Engineer: The target is the cytochrome c domain of Paracoccus pantotrophus SoxA: DDFDNPAMVFVDRGLDKWNAAMGVNGESCASCHQGPESMAGLRAVMPRVDEHTGKLMIMEDYVNACVTERMGLEKWGVTSDNMKDMLSLISLQS

The starting antibody Fv is: VH: QVQLQESGAGLVKPSETLSLTCGVAGGPIDFKIWSWIRQPPGKGLEWIGEILGPPSTRYNPSLKSRVTISVDTSKSQFSLKLSSVTAADTAVYYCARLERNEKGSLTIDYWGQGTLVTVSS VL: DIQMTQSPSILSASVGDRVTITCRASQSVNIFVAWYQQKPGKAPTLVIYDASTLQSGVPSRFSGTESGTEFTLTISSLQPDDFATYYCQQHYNSQMTFGQGTKLEIK

Structure prediction before any mutation:
């Protein structure tokens, strides 16, 4: 039953944050992408090593690219409520 | 120091697709916003669109039905395709990197040299 | 869409003059405005960002101001190297637009 699934709390909050205008100029994650499903393909291949830099790439890096570059905010911590909520929403799309 | 270099055909026939590539050297391509700007001869600057790592794109609403911007991270390149071109698309095309500044403005910190693309029969 | 209306289109001035170029945004863009200088045959270069902050390496005779939706670029004592075309630019709400440009030429 989805009502009783604890993960649905994070999914509901993640959708709110996807649409929330939290950025310095009123931008949100939805401003960067049309919907959380656009991230589904990326999650399926994480983590991965970038073949040019050798750097470990995780899904949080892609979320934070939007947070910093589009929204103009400081990175979200990997254990923060914002990040957990967002990653839960993205996981539902896979 | 980041360097940007446009490449592609300088002459394109009407109704065909204009295709340009920007090579990026001296800096990472990931997690930066890359943009295309054009300038018809003797006229002002027009923003075409931008990309923040795949798949995040934004396009000028007046051009969006004809524009595709993409990134090839393995080649450190990003590209522009503009379909169904007419003489009005003749311009110098610049690739660019955007930087978010201290108080929040998003500006171009590196420009390519620019390449003239002429649309003519 | 956010429009940047730049004036004047052409500005004739002499070395030593104080000149001001104005851009008006069609809606609030906060302070997210920049100014670029472009010389013939060259890519533009950044002069001012965040409405009033001088880019590194740009002479202190350049300054920018903001009041509501009106933004200005001022050159306090015009030098020969300053004759060029100037563009304002905003990037707010994931859209970038430029003003139409001001050609600053020798009187």
């Amino acid at each position: 039953d989805d009502f009783d699934n604890p993960a649905m709390v994070f999914v509901d909050r993640g959708l709110d944050k996807w649409n929330a205008a939290m950025g310095v100029n009123g931008e949100s994650c939805a401003s960067c992408h049309q919907g959380p499903e656009s991230m589904a393909g990326l999650r399926a291949v994480m983590p991965r090593v970038d073949e040019h830099t050798g750097k470990l790439m995780i899904m949080e890096d892609y979320v934070n690219a939007c947070v910093t570059e589009r929204m103009g905010l400081e990175k979200w911590g990997v254990t923060s409520d914002n990040m957990k909520d967002m990653l839960s929403l993205i996981s539902l799309q896979s | 120091q980041v360097q940007l270099q446009e490449s592609g055909a300088g002459l394109v026939k009407p109704s065909e697709t204009l295709s340009l590539t920007c090579g990026v050297a001296g800096g990472p391509i990931d997690f930066k916003i890359w943009s295309w700007i054009r300038q018809p001869p003797g006229k002002g600057l027009e923003w075409i669109g931008e990309i923040l790592g795949p798949p995040s794109t934004r396009y000028n609403p007046s051009l969006k039905s004809r524009v595709t911007i993409s990134v090839d991270t393995s080649k450190s390149q990003f590209s522009l395709k503009l379909s169904s071109v007419t003489a009005a698309d003749t311009a110098v095309y610049y690739c660019a990197r955007l930087e978010r500044n201290e108080k929040g403005s998003l500006t171009i910190d590196y420009w390519g040299q620019g390449t003239l693309v002429t649309v003519s029969s | 869409d956010i429009q940047m209306t730049q004036s004047p289109s052409i500005l004739s001035a002499s070395v030593g003059d104080r000149v001001t170029i104005t851009c008006r945004a069609s809606q609030s863009v906060n302070i997210f405005v920049a100014w670029y200088q472009q010389k013939p045959g060259k890519a533009p270069t950044l002069v001012i960002y965040d409405a009033s902050t001088l880019q590194s390496g740009v002479p202190s005779r350049f300054s920018g101001t903001e009041s509501g939706t009106e933004f200005t670029l001022t050159i306090s004592s015009l030098q020969p190297d300053d004759f060029a075309t100037y563009y304002c630019q905003q990037h707010y709400n994931s859209q970038m637009t430029f003003g139409q440009g001001t050609k600053l030429e020798i009187k």

Where is the site?

Analyst: It combines hydrophobic side chains, including Met57, Tyr62 and Ala65, with charged ones, including Glu27, Arg48, Glu69 and Arg70. All structures and outcomes here are computed, not measured. Antibody residues carry H: or L:, numbered sequentially along each chain, and target residues have no prefix. The starting antibody has no reliable pose.

Engineer: What's the binding verdict on H:Ser56 to Leu and H:Arg58 to Phe in CDR-H2, with L:Phe32 to Tyr in CDR-L1?

Analyst: Unfavorable: weaker predicted binding. Neither version is placed reliably, so contacts can't explain it.

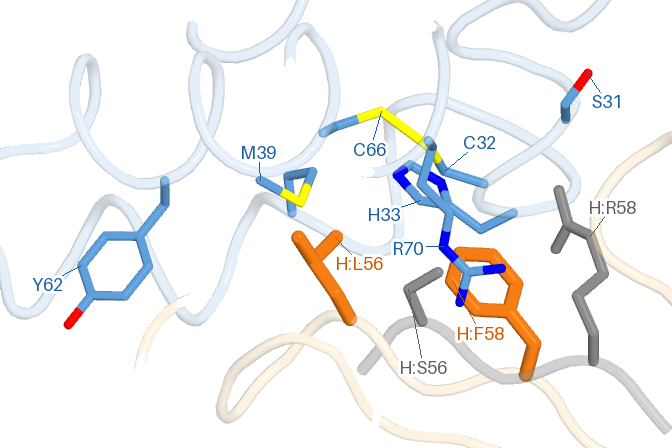
H:Arg58 to Phe and H:Ser56 to Leu, old side chains gray and new orange, with target residues including Cys32 and Arg70 blue. In every panel, a dashed line is a polar contact in that particular model; some don't hold up in repeat predictions, and the text doesn't count them.

Engineer: Is the interaction likely to be reinforced by H:Arg100 to His in CDR-H3?

Analyst: No, it is predicted to be undermined, again with no dependable pose to interpret.

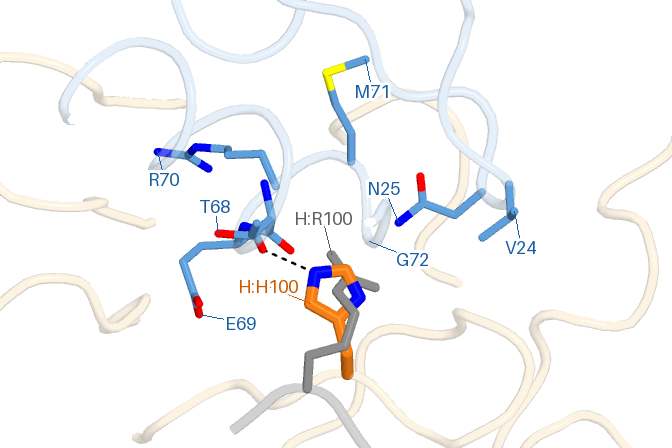
H:Arg100 to His, with Glu69, Arg70 and Gly72.

Engineer: Classify H:Asp30 to Glu in CDR-H1, with H:Pro54 to Leu and H:Pro55 to Leu in CDR-H2.

Analyst: Slightly affinity-enhancing, as modelled, and a credible pose appears. H:Glu30 forms a salt bridge with Arg48, hydrogen-bonds to Tyr62 and lies against Met57, though close to the like-charged Asp50. H:Leu55 meets His33 and Met39, while H:Leu54 grazes Leu42 and Arg48. No single mutation can take the credit. This becomes the parent, the design that further rounds build on.

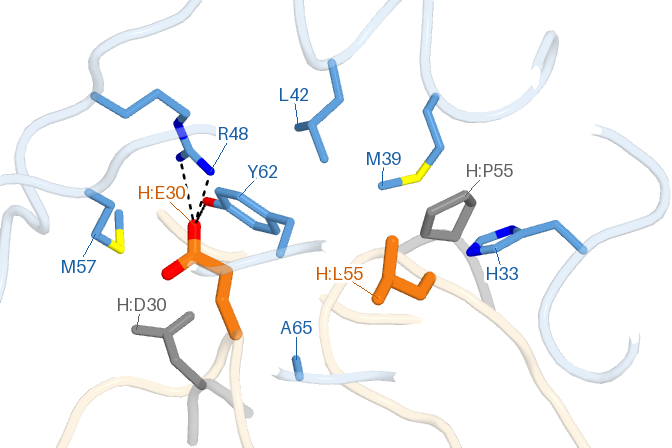
H:Pro55 to Leu and H:Asp30 to Glu, with His33, Met39, Arg48 and Tyr62.

Engineer: What's the verdict on H:Phe31 to Leu in CDR-H1?

Analyst: Favorable: stronger predicted binding. Both side chains sit against Met57, Asp61, Tyr62 and Ala65, so the smaller leucine may simply fit better. H:Lys32 also gains a salt bridge with Glu69, while H:Leu55 leaves His33 and Met39. The mutation is kept.

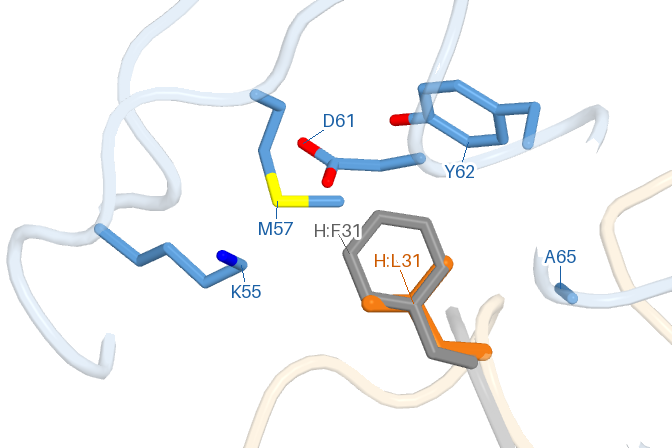
H:Phe31 to Leu, with Met57, Asp61, Tyr62 and Ala65.

Engineer: Is binding likely to be reinforced by H:Arg100 to Leu, L:Phe32 to Ile and, in CDR-L3, L:Ser94 to Asn?

Analyst: No, it is expected to weaken, and the pose becomes uncertain. In the parent, H:Arg100 hydrogen-bonds to the backbone of Glu69 and Arg70, L:Phe32 rests on Val24 and Asn25, and L:Ser94 only brushes Glu27. A leucine side chain can't make those hydrogen bonds, which may contribute.

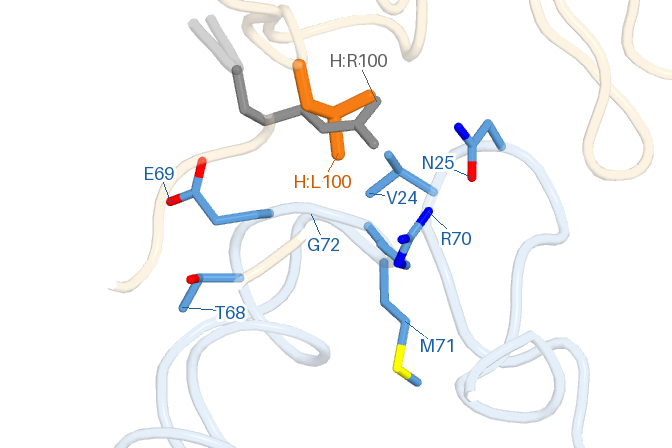
H:Arg100 to Leu, with Glu69, Arg70 and Gly72.

Engineer: How would you classify H:Leu52 to Phe in CDR-H2?

Analyst: Neutral for predicted affinity. The ring keeps Ala65 but trades Glu69 and Arg70 for Cys32 and Cys66, apparently an even exchange. The parent stays.

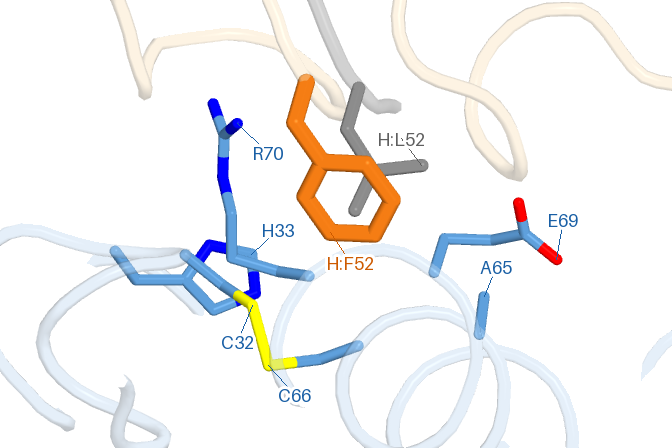
H:Leu52 to Phe, with Cys32, Ala65 and Cys66.

Engineer: What's the verdict on H:Pro28 to Ser in CDR-H1?

Analyst: Indifferent: no real change in computed binding. Proline lies against Asp50, Thr53 and Met57, whereas serine hydrogen-bonds to Asp50. Nearby, the H:Gly27 backbone gains a hydrogen bond to His52 and H:Lys32 loses its salt bridge. Gains and losses seem to cancel, and the mutation isn't kept.

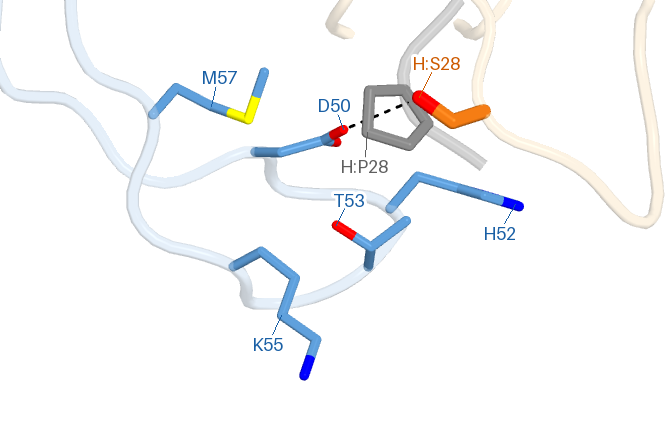
H:Pro28 to Ser, with Asp50, His52 and Thr53.

Engineer: Is the interaction likely to be reinforced by H:Leu52 to Phe, neighboring H:Gly53 to Pro, H:Asp109 to Gly in CDR-H3, and L:Phe32 to His?

Analyst: No, the prediction leaves it as is. H:Phe52 adds Cys32 and Cys66 to leucine's partners, but L:His32 loses Asn25 and the H:Lys32 salt bridge goes. Neither H:53 nor H:109 makes lasting contact, before or after. The parent stands.

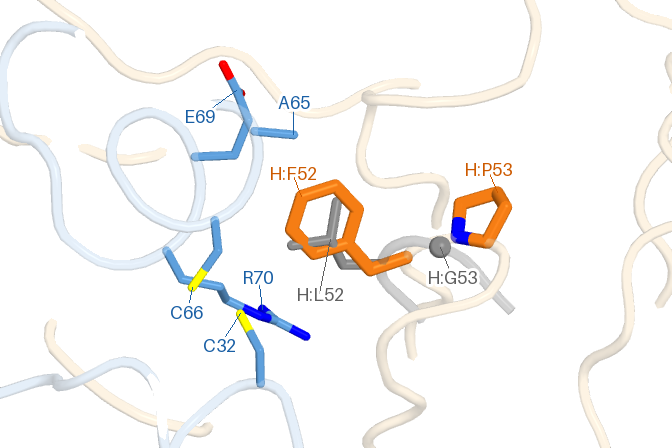
H:Leu52 to Phe and H:Gly53 to Pro, with Cys66, Glu69 and Arg70.

Engineer: Classify the H:Arg58 to Tyr variant.

Analyst: Affinity-reducing, by prediction. Tyrosine keeps the hydrogen bond to the Ser31 backbone and the contact with Arg70, but loses the salt bridge with Glu27. That pairing seems worth more than the cost of placing arginine beside the positive Arg70.

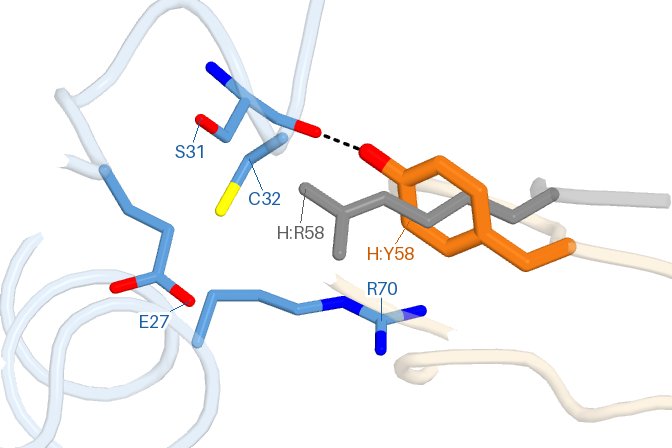
H:Arg58 to Tyr, with Glu27, Ser31 and Arg70.

Engineer: What's the verdict on H:Pro28 to Ser, H:Leu55 to Pro, L:Phe32 to His and, in CDR-L3, L:Met96 to Leu?

Analyst: Unfavorable: weaker modelled binding. H:Ser28 again bonds to Asp50, H:55 only skims the target either way, and L:96 stays out of steady contact. L:His32 loses both Val24 and Asn25. Since the serine alone is neutral, suspicion falls on the other mutations or their combination.

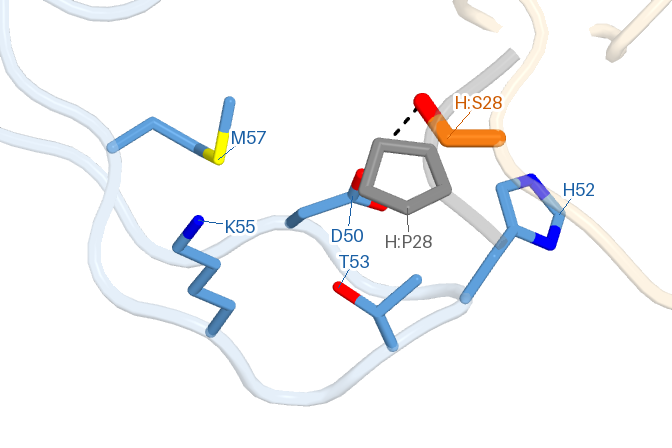
H:Pro28 to Ser, with Asp50, Thr53 and Met57.

Engineer: Is binding likely to be reinforced by H:Glu30 to Met and H:Ile33 to Gln in CDR-H1, H:Arg100 to Asn, and L:Asn93 to Asp in CDR-L3?

Analyst: No, it is predicted to be severely undermined, with no trustworthy pose left. Methionine can't form the Arg48 salt bridge, glutamine puts a polar group where isoleucine lies against Glu69 and Arg70, and asparagine may be too short for arginine's backbone partners. L:Asn93 has no stable contact to lose. This round can't apportion the damage.

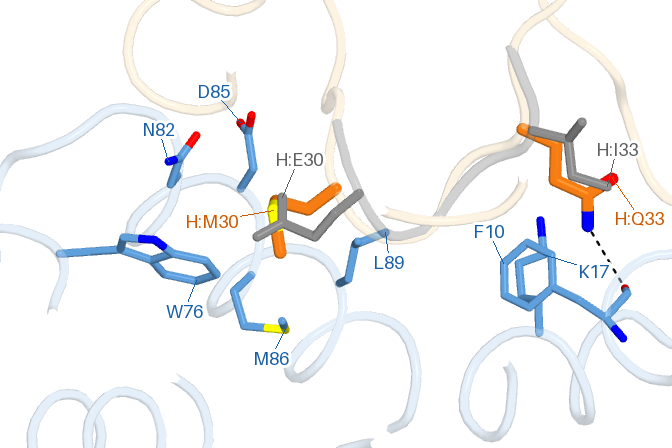
H:Glu30 to Met and H:Ile33 to Gln, the old binder overlaid on the new pose, with Phe10, Trp76 and Met86.

Engineer: Classify H:Ser56 to Asn with H:Arg58 to Lys and L:Phe32 to His.

Analyst: Affinity-reducing, as computed. H:Asn56 gains a hydrogen bond to the Ser31 backbone but loses its own backbone bond to Arg70, and L:His32 adds a hydrogen bond to Asn25. H:Lys58, though positive, misses Glu27, suggesting that arginine's reach matters as well as its charge.

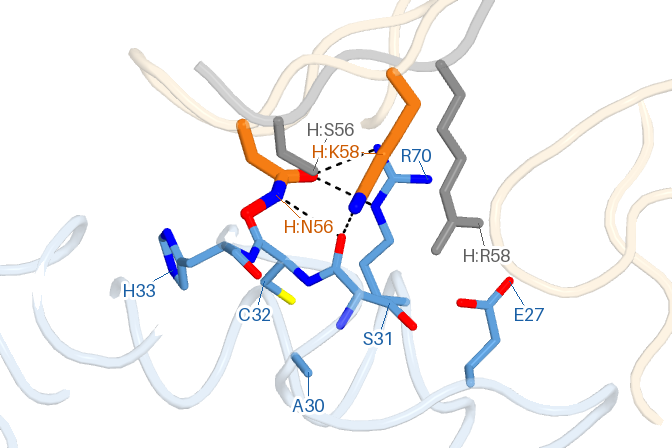
H:Ser56 to Asn and H:Arg58 to Lys, with Glu27, Ser31 and Arg70.

Engineer: What's the verdict on H:Leu31 to Trp?

Analyst: Strongly unfavorable: far weaker predicted binding, and no convincing pose. Tryptophan is probably too bulky for the patch around Met57, Tyr62 and Ala65, which fits leucine also beating phenylalanine.

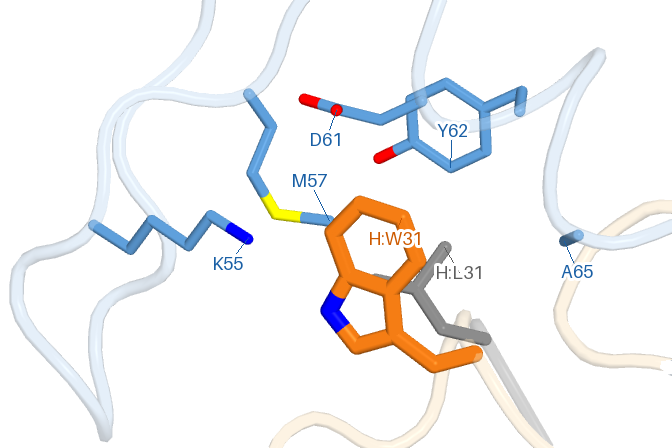
H:Leu31 to Trp, with Met57, Tyr62 and Ala65.

Engineer: Is the interaction likely to be reinforced by H:Glu30 to Asp, H:Arg58 to Lys, L:Phe32 to Leu and, in CDR-L2, L:Ala51 to Ser?

Analyst: No, it is expected to be undermined. H:Asp30 keeps Arg48 and Tyr62 but loses Met57, H:Lys58 again misses Glu27, and L:Leu32 leaves Val24 and Asn25. L:51 makes no consistent contact either way. Any of those losses could matter, and the parent stays.

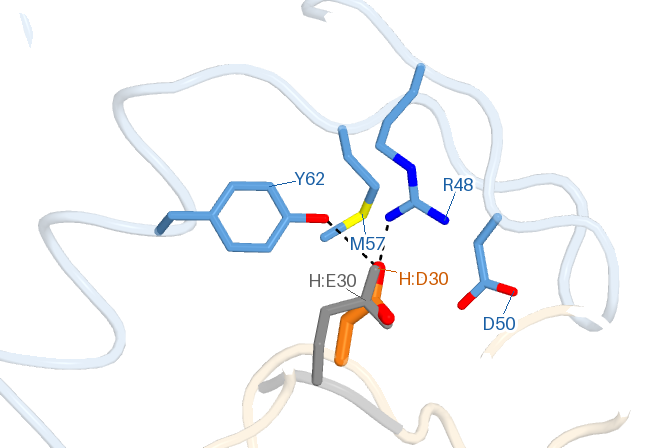
H:Glu30 to Asp, with Arg48, Met57 and Tyr62.

Engineer: Classify H:Pro28 to Ser, H:Leu52 to Phe, H:Gly53 to Pro and, in CDR-H3, H:Glu102 to Gly.

Analyst: Affinity-enhancing in the prediction, so all four are kept. H:Ser28 bonds to Asp50 and touches His52, H:Phe52 adds Cys66 to leucine's partners, and H:Pro53 grazes Tyr62. H:Leu54 settles against Arg48 and Tyr62, and H:Glu30 sheds its close charge repulsion with Asp50, though the H:Lys32 salt bridge goes. Contacts show no role for H:102. The serine and phenylalanine are each neutral alone, so the credit belongs to the set.

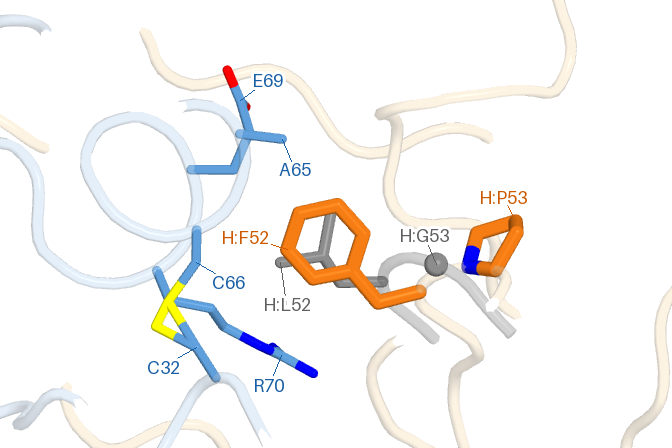
H:Leu52 to Phe and H:Gly53 to Pro, with Ala65, Cys66, Glu69 and Arg70.

Engineer: Which design is best overall?

Analyst: That one. It is predicted to bind far better than the start, with moderate confidence in its interface. It carries H:Ser28, H:Glu30, H:Leu31, H:Phe52, H:Pro53, H:Leu54, H:Leu55 and H:Gly102, with the light chain unchanged: VH: QVQLQESGAGLVKPSETLSLTCGVAGGSIELKIWSWIRQPPGKGLEWIGEIFPLLSTRYNPSLKSRVTISVDTSKSQFSLKLSSVTAADTAVYYCARLERNGKGSLTIDYWGQGTLVTVSS VL: DIQMTQSPSILSASVGDRVTITCRASQSVNIFVAWYQQKPGKAPTLVIYDASTLQSGVPSRFSGTESGTEFTLTISSLQPDDFATYYCQQHYNSQMTFGQGTKLEIK

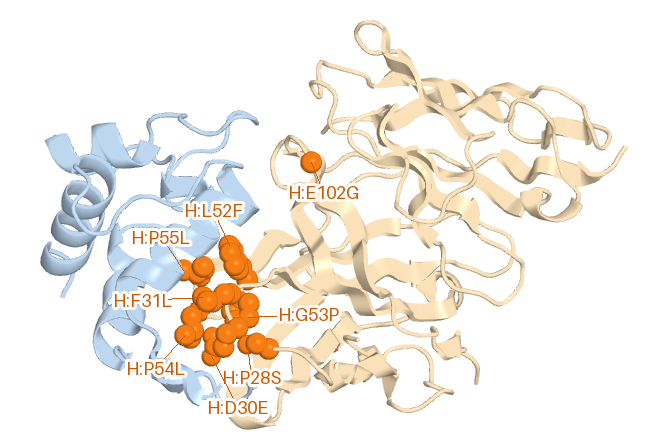
The final complex, target pale blue and antibody pale orange, with side chains that differ from the start as orange spheres.

Engineer: What does this target want from a binder?

Analyst: The predictions favor a medium-sized hydrophobic side chain at H:31, against Met57, Tyr62 and Ala65, and arginine at H:58 to reach Glu27. They also favor arginine at H:100, which bonds to the backbone from Thr68 to Arg70. Single mutations support all three.

With less direct support, they favor glutamate at H:30 for Arg48, leucines at H:54 and H:55 around Tyr62, leucine or phenylalanine at H:52, and phenylalanine at L:32 over Val24 and Asn25. In the final model, Arg70 is also held by a salt bridge from H:Glu50, a hydrogen bond from H:Ser56 and packing from H:Ile33.

They argue against large aromatics at H:31, especially tryptophan, and against replacing either arginine, since even lysine at H:58 fails to pair with Glu27.